Minibinder substitutions against a Lactobacillales C40 family peptidase

The target was a C40 family peptidase from Lactobacillales, possibly a single domain of a longer protein.

Target sequence: SQSVNGSAIVSEAMKYLGTPYVWGGTTPNGFDCSGFTQYVFAKVGISLPRVTYDQEYSGTVISINEAKAGDLLFWGSRGSTHHVAIALGGGQYIHAPTTGQSVSVSGYSYYAPSFAVRVN

Starting binder, 71 residues: DEELSEEELYEKLLEAWRYAKEKGSKIIFFSDRKDYALVIIVYPNGEEVTYRVSKKLMKKFQKQVEEELKR

Predicted starting complex, target first:
Amino acid sequence: SQSVNGSAIVSEAMKYLGTPYVWGGTTPNGFDCSGFTQYVFAKVGISLPRVTYDQEYSGTVISINEAKAGDLLFWGSRGSTHHVAIALGGGQYIHAPTTGQSVSVSGYSYYAPSFAVRVN
Amino acid sequence: DEELSEEELYEKLLEAWRYAKEKGSKIIFFSDRKDYALVIIVYPNGEEVTYRVSKKLMKKFQKQVEEELKR
């Protein structure tokens, strides 16, 4: 999908601000990074696999500078990524960050992703 | 570097997490692998350290963190 899905993805993602990070979590009771993206995309009709290093093959690889709202952002080497977030545009993203934290907005200036994927 | 016992690794994870909570400058990622959890700690100087952590130990760590956050 294109710009409509990006807007819908972000709108859905923002509903979960403050949801606790839970390692292995896939629901609004607690998400890990890829569980959060999987849940949000499922709500807009797009099925993503469970883990980051599978999710990275769900579309076209693009640079983080070309990422737009609704694109996925990945940290780590291609094929062995360890973190994923949903781009908000303008160098910002929403993610389930880590144990002891909650779904929140952050930016490239805090910790820049390695590459982005536009889901087809 | 020496192989860490499960107890030593648990203590290192807690130390890293408490440091991050207190100082706000250390980043910790948890990545699900098939048979283990991969833990990546990014220190303020940009150095990254990776540990392979059993799923049992990861669950123990998560429970401890949840208890500390309740107060």

The site on the target consisted mostly of loops, which supplied Y21, V22, W23, V51, S80, T81, P97, T98, T99, G100, Y110 and Y111. Target H82, H83 and H95 lay in strands, and Y53 in a helix. The binder had a three-stranded sheet between two helices, and met the site with both sheet and helices.

All structures and binding outcomes here were computed predictions, and none was measured in an assay. Each mutant was built on the incumbent, meaning the best design up to that point, and compared with it. The starting binder was the first incumbent.

1. With A37H present, the binder's hold on the target was predicted to loosen. Binder A37, in the second strand, had rested against target W23. The mutant could not be placed on the target with confidence, so the histidine's contacts were unknown. A polar ring may have been too bulky for a spot that a methyl group had filled. The substitution was dropped.

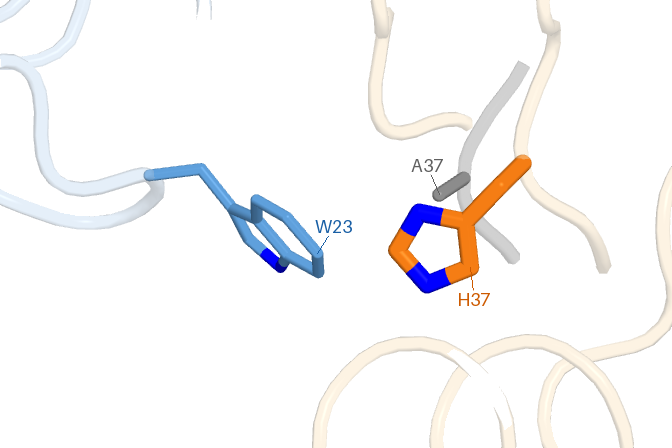
A37H beside target W23, with the old side chain in gray, the new one in orange and the target's residues in blue. Throughout, dashed lines are the polar contacts of just the one model drawn; a bond that most other predictions lack is treated as absent in the text.

2. The R33L change was predicted to hurt binding. From the loop after the first strand, binder R33 had lain against target Y53 and hydrogen bonded to the backbone of target S80 and T81. No reliable complex emerged for the mutant. Leucine offers a nonpolar surface but no side-chain donors, so losing those bonds was a plausible cause. R33 stayed.

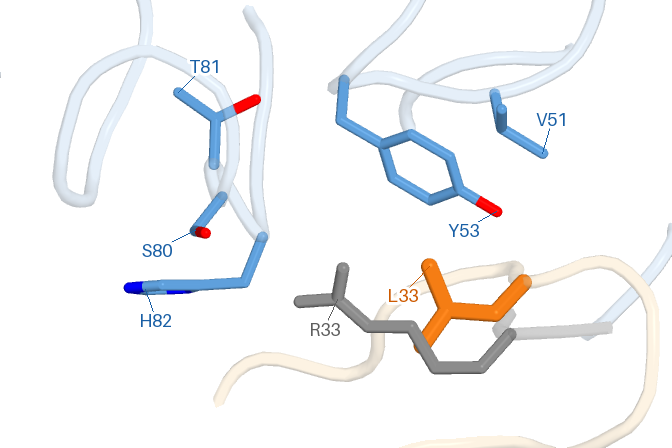
R33L with target V51, Y53, S80, T81 and H82.

3. The R33K/M58I mutant looked like a large step backward in predicted binding, and its position on the target was uncertain. Lysine kept the charge of binder R33 but lacked the flat guanidinium group, which can donate hydrogen bonds in several directions. Binder M58, in the second helix, had touched target W23, and a branched isoleucine might have adapted less well to that ring. The effects could not be separated, and neither substitution was kept.

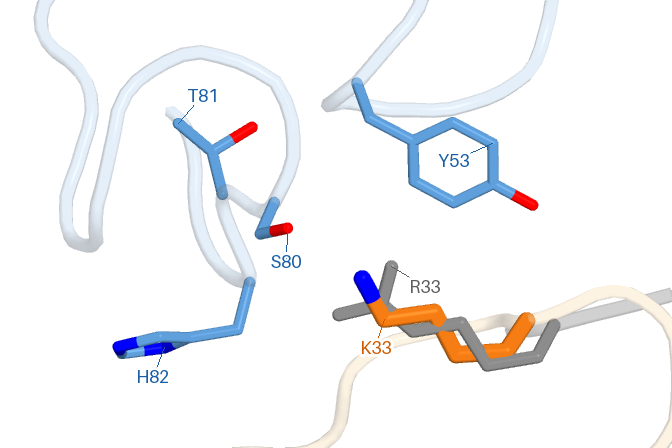
R33K with target Y53, S80, T81 and H82.

4. Given I27V/I40V, the modelled hold on the target weakened. Binder I27, in the first strand, had packed against target Y110 and Y111, while binder I40, in the second, had met target H82. Each substitution removed one carbon from a nonpolar side chain. Without a dependable structure of the complex, it was unclear which shortening mattered, and the pair was discarded.

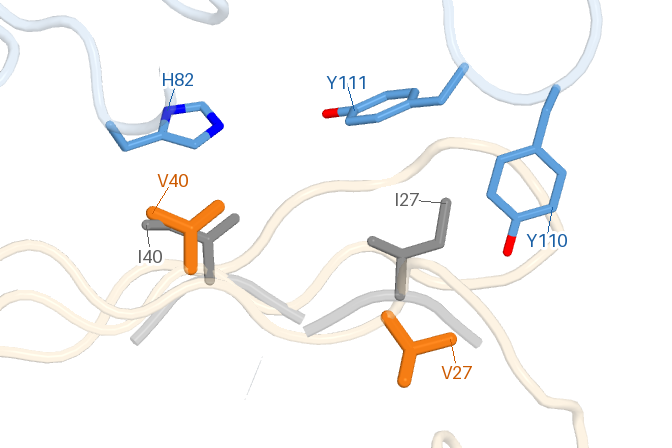
I27V/I40V with target H82, Y110 and Y111.

5. The W17H/I28Y change reduced predicted binding. Binder W17, in the first helix, had hydrogen bonded to the backbone of target T99 and touched target G100. Binder I28 had bonded to target T98 through its own backbone, which tyrosine could in principle also do. A shorter reach at 17 or crowding at 28 might have been responsible, but the mutant's placement was too uncertain to tell. The incumbent was unchanged.

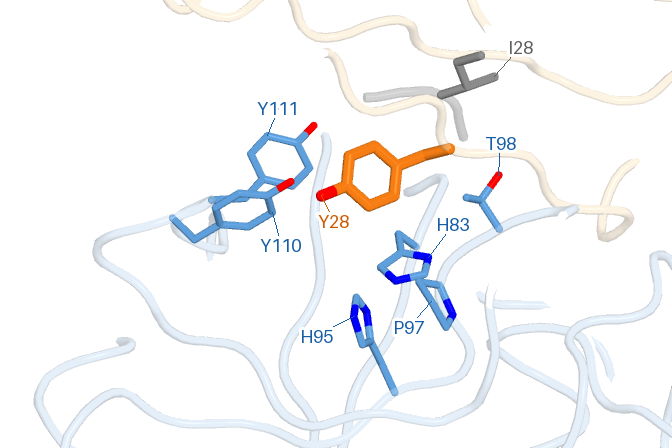
I28Y with target H83, H95, P97, T98, Y110 and Y111.

6. The R33L/A37V mutant came out far behind in predicted binding, with no trustworthy arrangement on the target. It removed the binder arginine that had bonded to target S80 and T81, and added a branched side chain next to target W23. R33L alone had cost less, which suggested that the valine added a penalty of its own. Both substitutions were dropped.

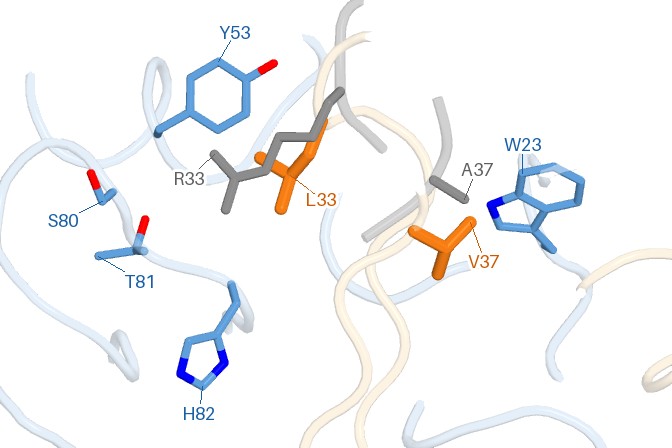
R33L/A37V with target W23, Y53, S80, T81 and H82.

7. With V42N/Q62N in place, the hold was expected to slacken. Binder V42, in the second strand, had packed against target Y111. Binder Q62, in the second helix, had touched target V22 and hydrogen bonded to the backbone of target W23. Asparagine made the first position polar and shortened the second, and either could have mattered. The complex was not modelled confidently, and the pair was set aside.

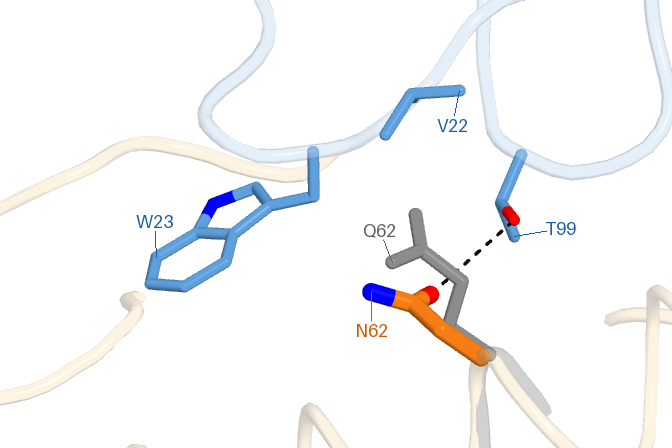
Q62N with target V22, W23 and T99.

8. The R33N change hurt predicted binding badly, and the mutant found no convincing position on the target. Asparagine can donate hydrogen bonds, but was probably too short to lie along target Y53 and still reach the backbone of target S80 and T81. Taken with the leucine and lysine mutants, this suggested that binder position 33 needed both the length and the head group of arginine. R33 was retained.

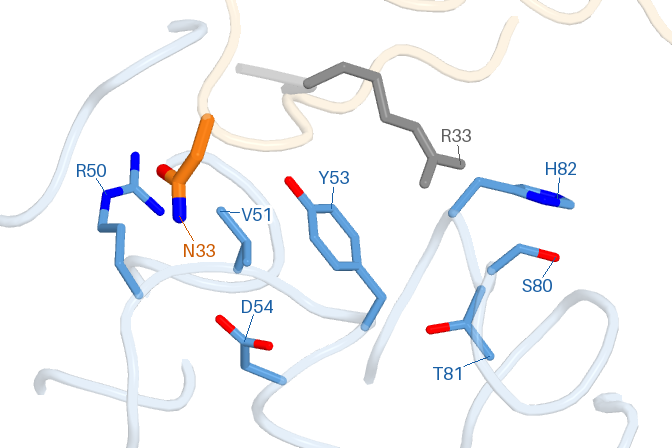
R33N, laid onto the earlier design's pose, with target R50, V51, Y53, D54, S80, T81 and H82.

9. The F29R/P44K mutant looked like an improvement in predicted binding. Binder F29, in the first strand, had packed against target H82, H83 and Y111. Arginine kept only the H83 contact but added a hydrogen bond to it, so a long polar side chain may have suited this histidine-rich patch. Binder loop position 44 made no consistent target contact as either proline or lysine. Elsewhere, binder Q62 gained a hydrogen bond to target T99, and binder L69 came against the same threonine. Binder W17 lost its bond to the T99 backbone, and binder F30 and K55 lost contact with target T98 and W23 respectively. Neither substitution could be credited alone, and the pair became the incumbent.

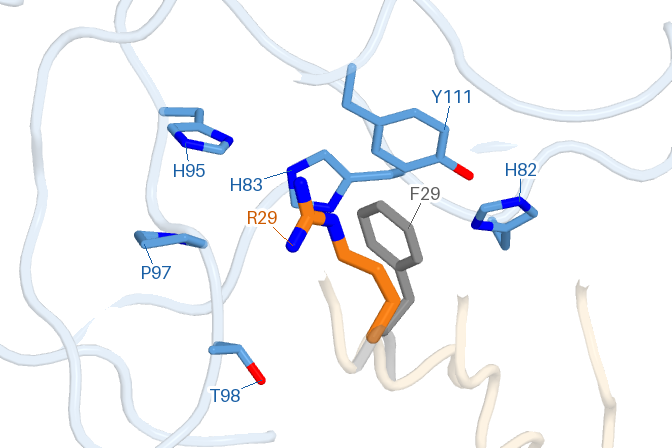
F29R with target H82, H83, H95, P97, T98 and Y111.

10. Once A37V was introduced, the predicted hold loosened. Valine still touched target W23, as alanine had, but binder D32 lost its contact with that ring and binder L69 left target T99. Binder W17 regained its bond to the T99 backbone without rescuing the mutant. As with histidine, the likely problem was extra bulk beside the tryptophan, and A37 stayed.

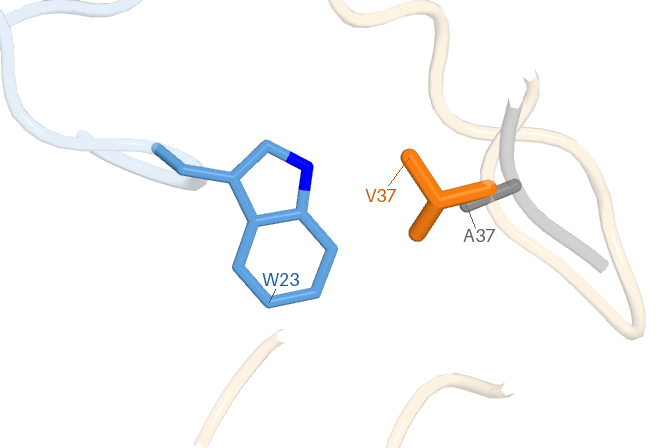
A37V beside target W23.

11. The Q62E change was computed to hurt binding. In the incumbent, binder Q62 had packed against target W23 and hydrogen bonded to target T99, whereas glutamate merely touched T99. Binder K55 recovered its W23 contact, and binder L69 lost T99. The carboxylate apparently failed to take over the amide's role in this arrangement, leaving a charge near the interface without a hydrogen bond to the target. It was not adopted here.

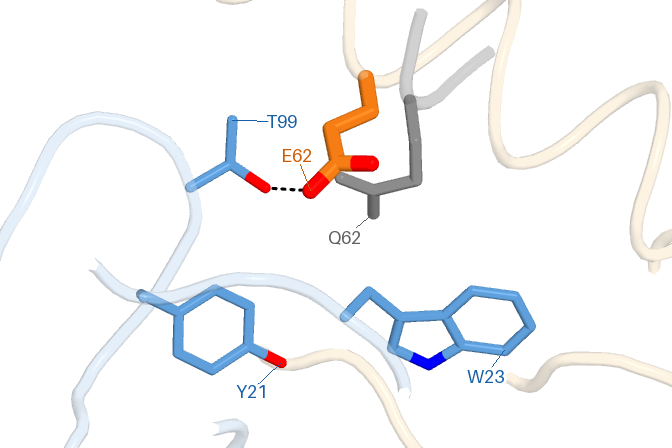
Q62E with target Y21, W23 and T99.

12. The K26P/I40V mutant was a step forward in predicted binding. Binder K26, in the loop before the first strand, had made a backbone hydrogen bond to target Y110. Proline only grazed that tyrosine, and neighbouring binder I27 made a backbone bond to it instead. Binder V40 kept the contact with target H82, which binder R29 now also touched while giving up its hydrogen bond to target H83. Binder W17 bonded to the target T99 backbone again, and binder Q62 lost its W23 packing and its T99 bond. Proline may have stiffened the loop, or valine may have made room for the arginine. I40V had fared worse alongside I27V, so its own contribution remained uncertain. Both substitutions entered the incumbent.

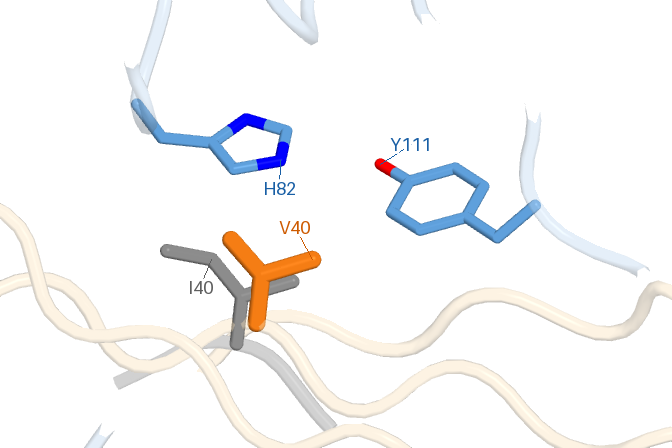
I40V with target H82 and Y111.

13. With R29M/L69F present, the modelled hold became much weaker. Methionine at binder position 29 kept the contacts with target H82 and H83 and added target Y111. Phenylalanine, near the end of the second helix, touched target G100 as leucine had. Binder Q62 regained target W23, but target Y110 lost its backbone bonds from binder I27 and V42 and its packing against binder K44. That release of Y110 may have outweighed the added packing, although it could not be traced to one substitution. Neither was kept.

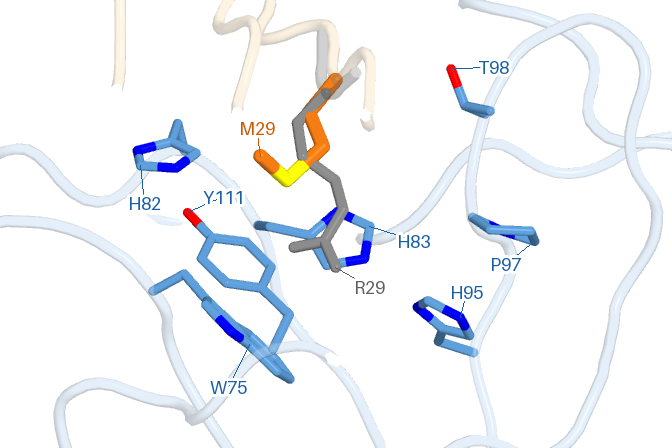
R29M with target W75, H82, H83, H95, P97, T98 and Y111.

14. The V40N change was unfavorable for predicted binding. Asparagine still packed against target H82 and even added a hydrogen bond to it, while binder F30 lost a contact with target Y21. The new bond may not have repaid the cost of taking an amide out of water, and asparagine generally suits a strand less well than valine. V40 stayed.

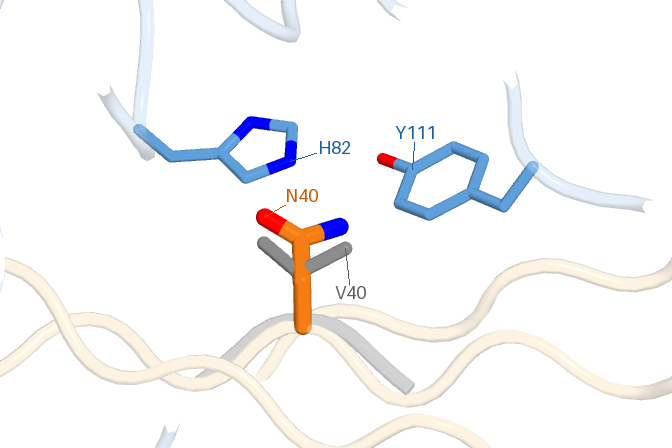
V40N with target H82 and Y111.

15. The Q62E mutant, built this time on the incumbent carrying K26P/I40V, looked like an improvement in predicted binding. Binder Q62 had by now been hydrogen bonding to the backbone of target W23 and touching target T99. Glutamate kept a bond to that backbone and packed against W23 instead of T99. A carboxylate is a good acceptor for a backbone NH, and here it had a target partner that it had lacked in mutant 11. This might explain the opposite outcomes of the same substitution. E62 joined the incumbent.

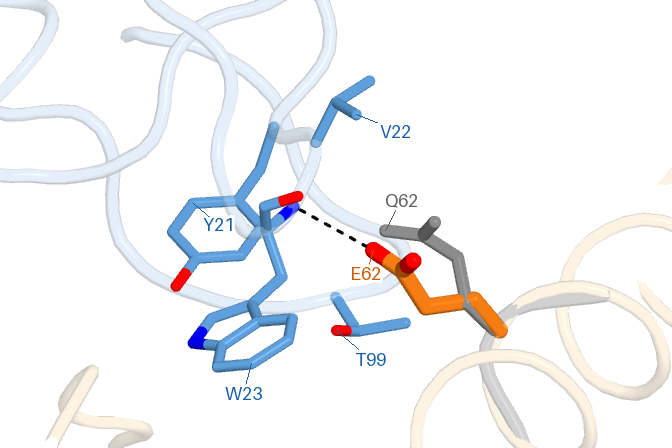
Q62E with target Y21, V22, W23 and T99.

16. Given S25T, the hold on the target was predicted to loosen sharply. Binder S25, in the loop before the first strand, had rested against target Y110, but threonine made no lasting target contact. Y110 also lost the backbone bonds from binder I27 and V42 and the packing from binder K44. The added methyl group probably disturbed a closely fitted loop, and with it the surroundings of the tyrosine. S25 was retained.

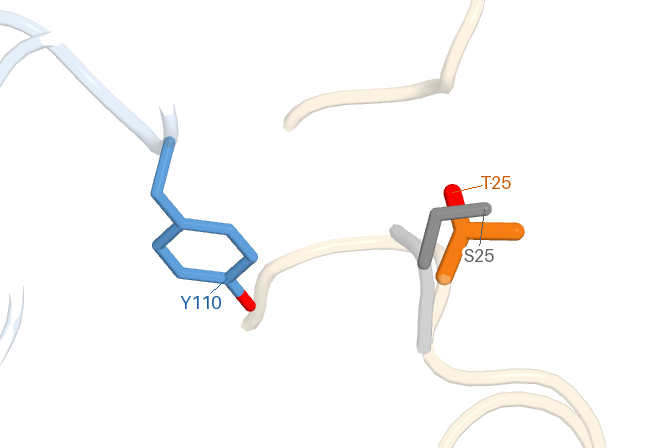
S25T beside target Y110.

17. The R29F/V40I change, which restored two starting residues, greatly reduced predicted binding. Binder F29 packed against target H82, H83 and Y111, and binder I40 touched H82 as valine had. No contact was lost, so the contacts did not explain the drop. The result did support keeping R29 and V40 together, without showing which mattered more.

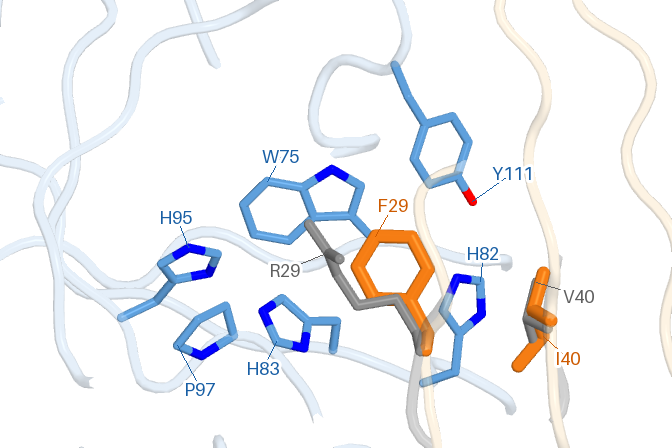
R29F/V40I with target W75, H82, H83, H95, P97 and Y111.

18. The V42S mutant was a large step backward in modelled binding. Binder V42 had packed against target Y111 and made a backbone hydrogen bond to target Y110. Serine still touched Y111 and hydrogen bonded to it, but the Y110 bond disappeared, as did the I27 bond and K44 packing from the binder to that residue. New contacts from the binder G24 backbone to Y110 and from binder R29 to Y111 did not compensate. Together with the earlier mutant containing V42N, this suggested that a nonpolar side chain held the strand better against the tyrosines. V42 stayed.

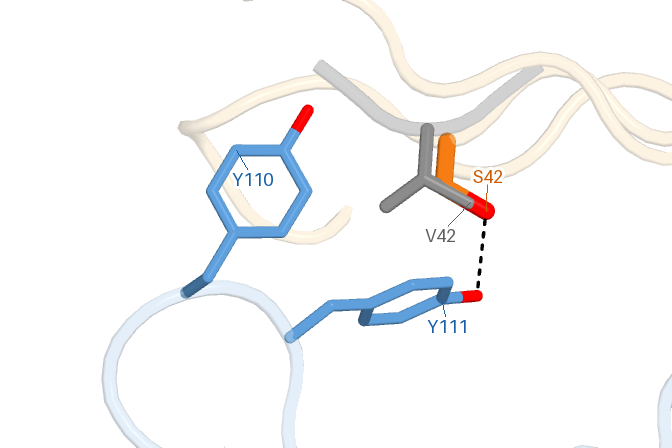
V42S with target Y110 and Y111.

19. With F61L/E62M in the second helix, the predicted hold fell steeply. Binder F61 had packed against target T99, and the smaller leucine had no stable contact with the target. Methionine still touched target W23 but could not replace the glutamate's hydrogen bond to its backbone. The binder also lost the W17 bond to target T99, the I27 bond to target Y110 and the R29 contact with target H82, while R29 gained target Y111 and F30 gained W23. Either substitution could have unsettled the interface, and both were dropped.

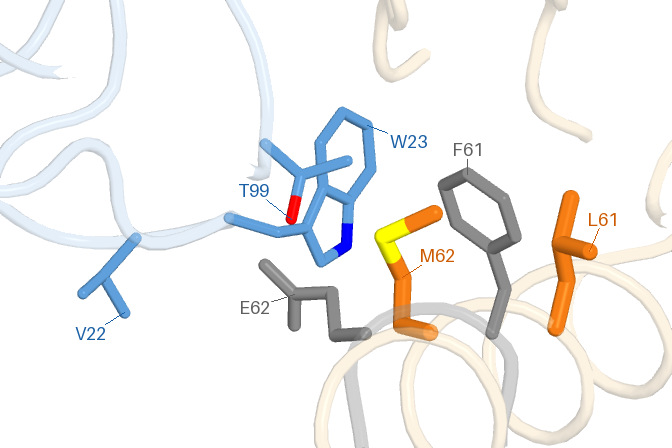
F61L/E62M with target V22, W23 and T99.

The best design overall was mutant 15, which differed from the start by K26P/F29R/I40V/P44K/Q62E. Its predicted binding was far better than that of the starting binder, and its interface was modelled with confidence.

Final binder: DEELSEEELYEKLLEAWRYAKEKGSPIIRFSDRKDYALVVIVYKNGEEVTYRVSKKLMKKFEKQVEEELKR

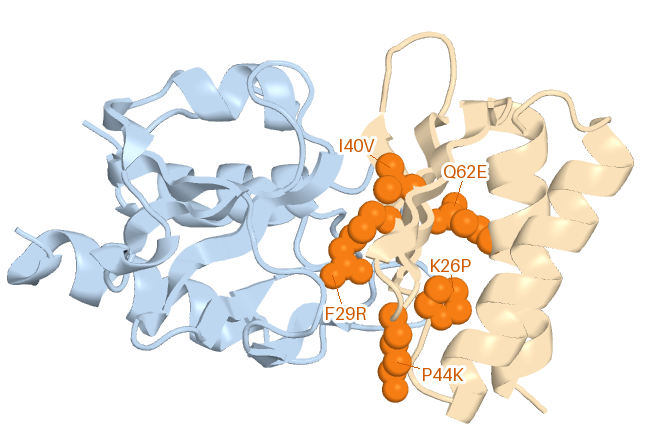
The whole final complex, with the target in pale blue, the binder in pale orange and the side chains that differ from the start as orange spheres.

The predictions favored arginine at binder position 33, lying against target Y53 and bonding to the backbone of target S80 and T81. Beside target W23 they favored a small alanine at 37, with binder D32, K55 and M58 also touching the ring. Glutamate at 62 was preferred only in the background where it bonded to the W23 backbone. At target H82 and H83, the preferred combination was binder R29 with a compact, nonpolar V40.

At target Y110 and Y111, the predictions favored serine at binder position 25 and valine at 42, in a design that also carried P26, I27 and K44. Most of the later large setbacks involved losing the backbone bond from binder I27 to Y110. The target loop from T98 to G100 was covered by the binder I28 backbone and the largely nonpolar W17, F30, F61, V65 and L69, although none of these was tested alone.

The predictions argued against replacing binder R33, adding bulk at 25 or 37, and putting small polar residues at 40 or 42. An extra hydrogen bond or packing contact was not enough to improve predicted binding, particularly when the existing contacts around target Y110 or W23 were disturbed.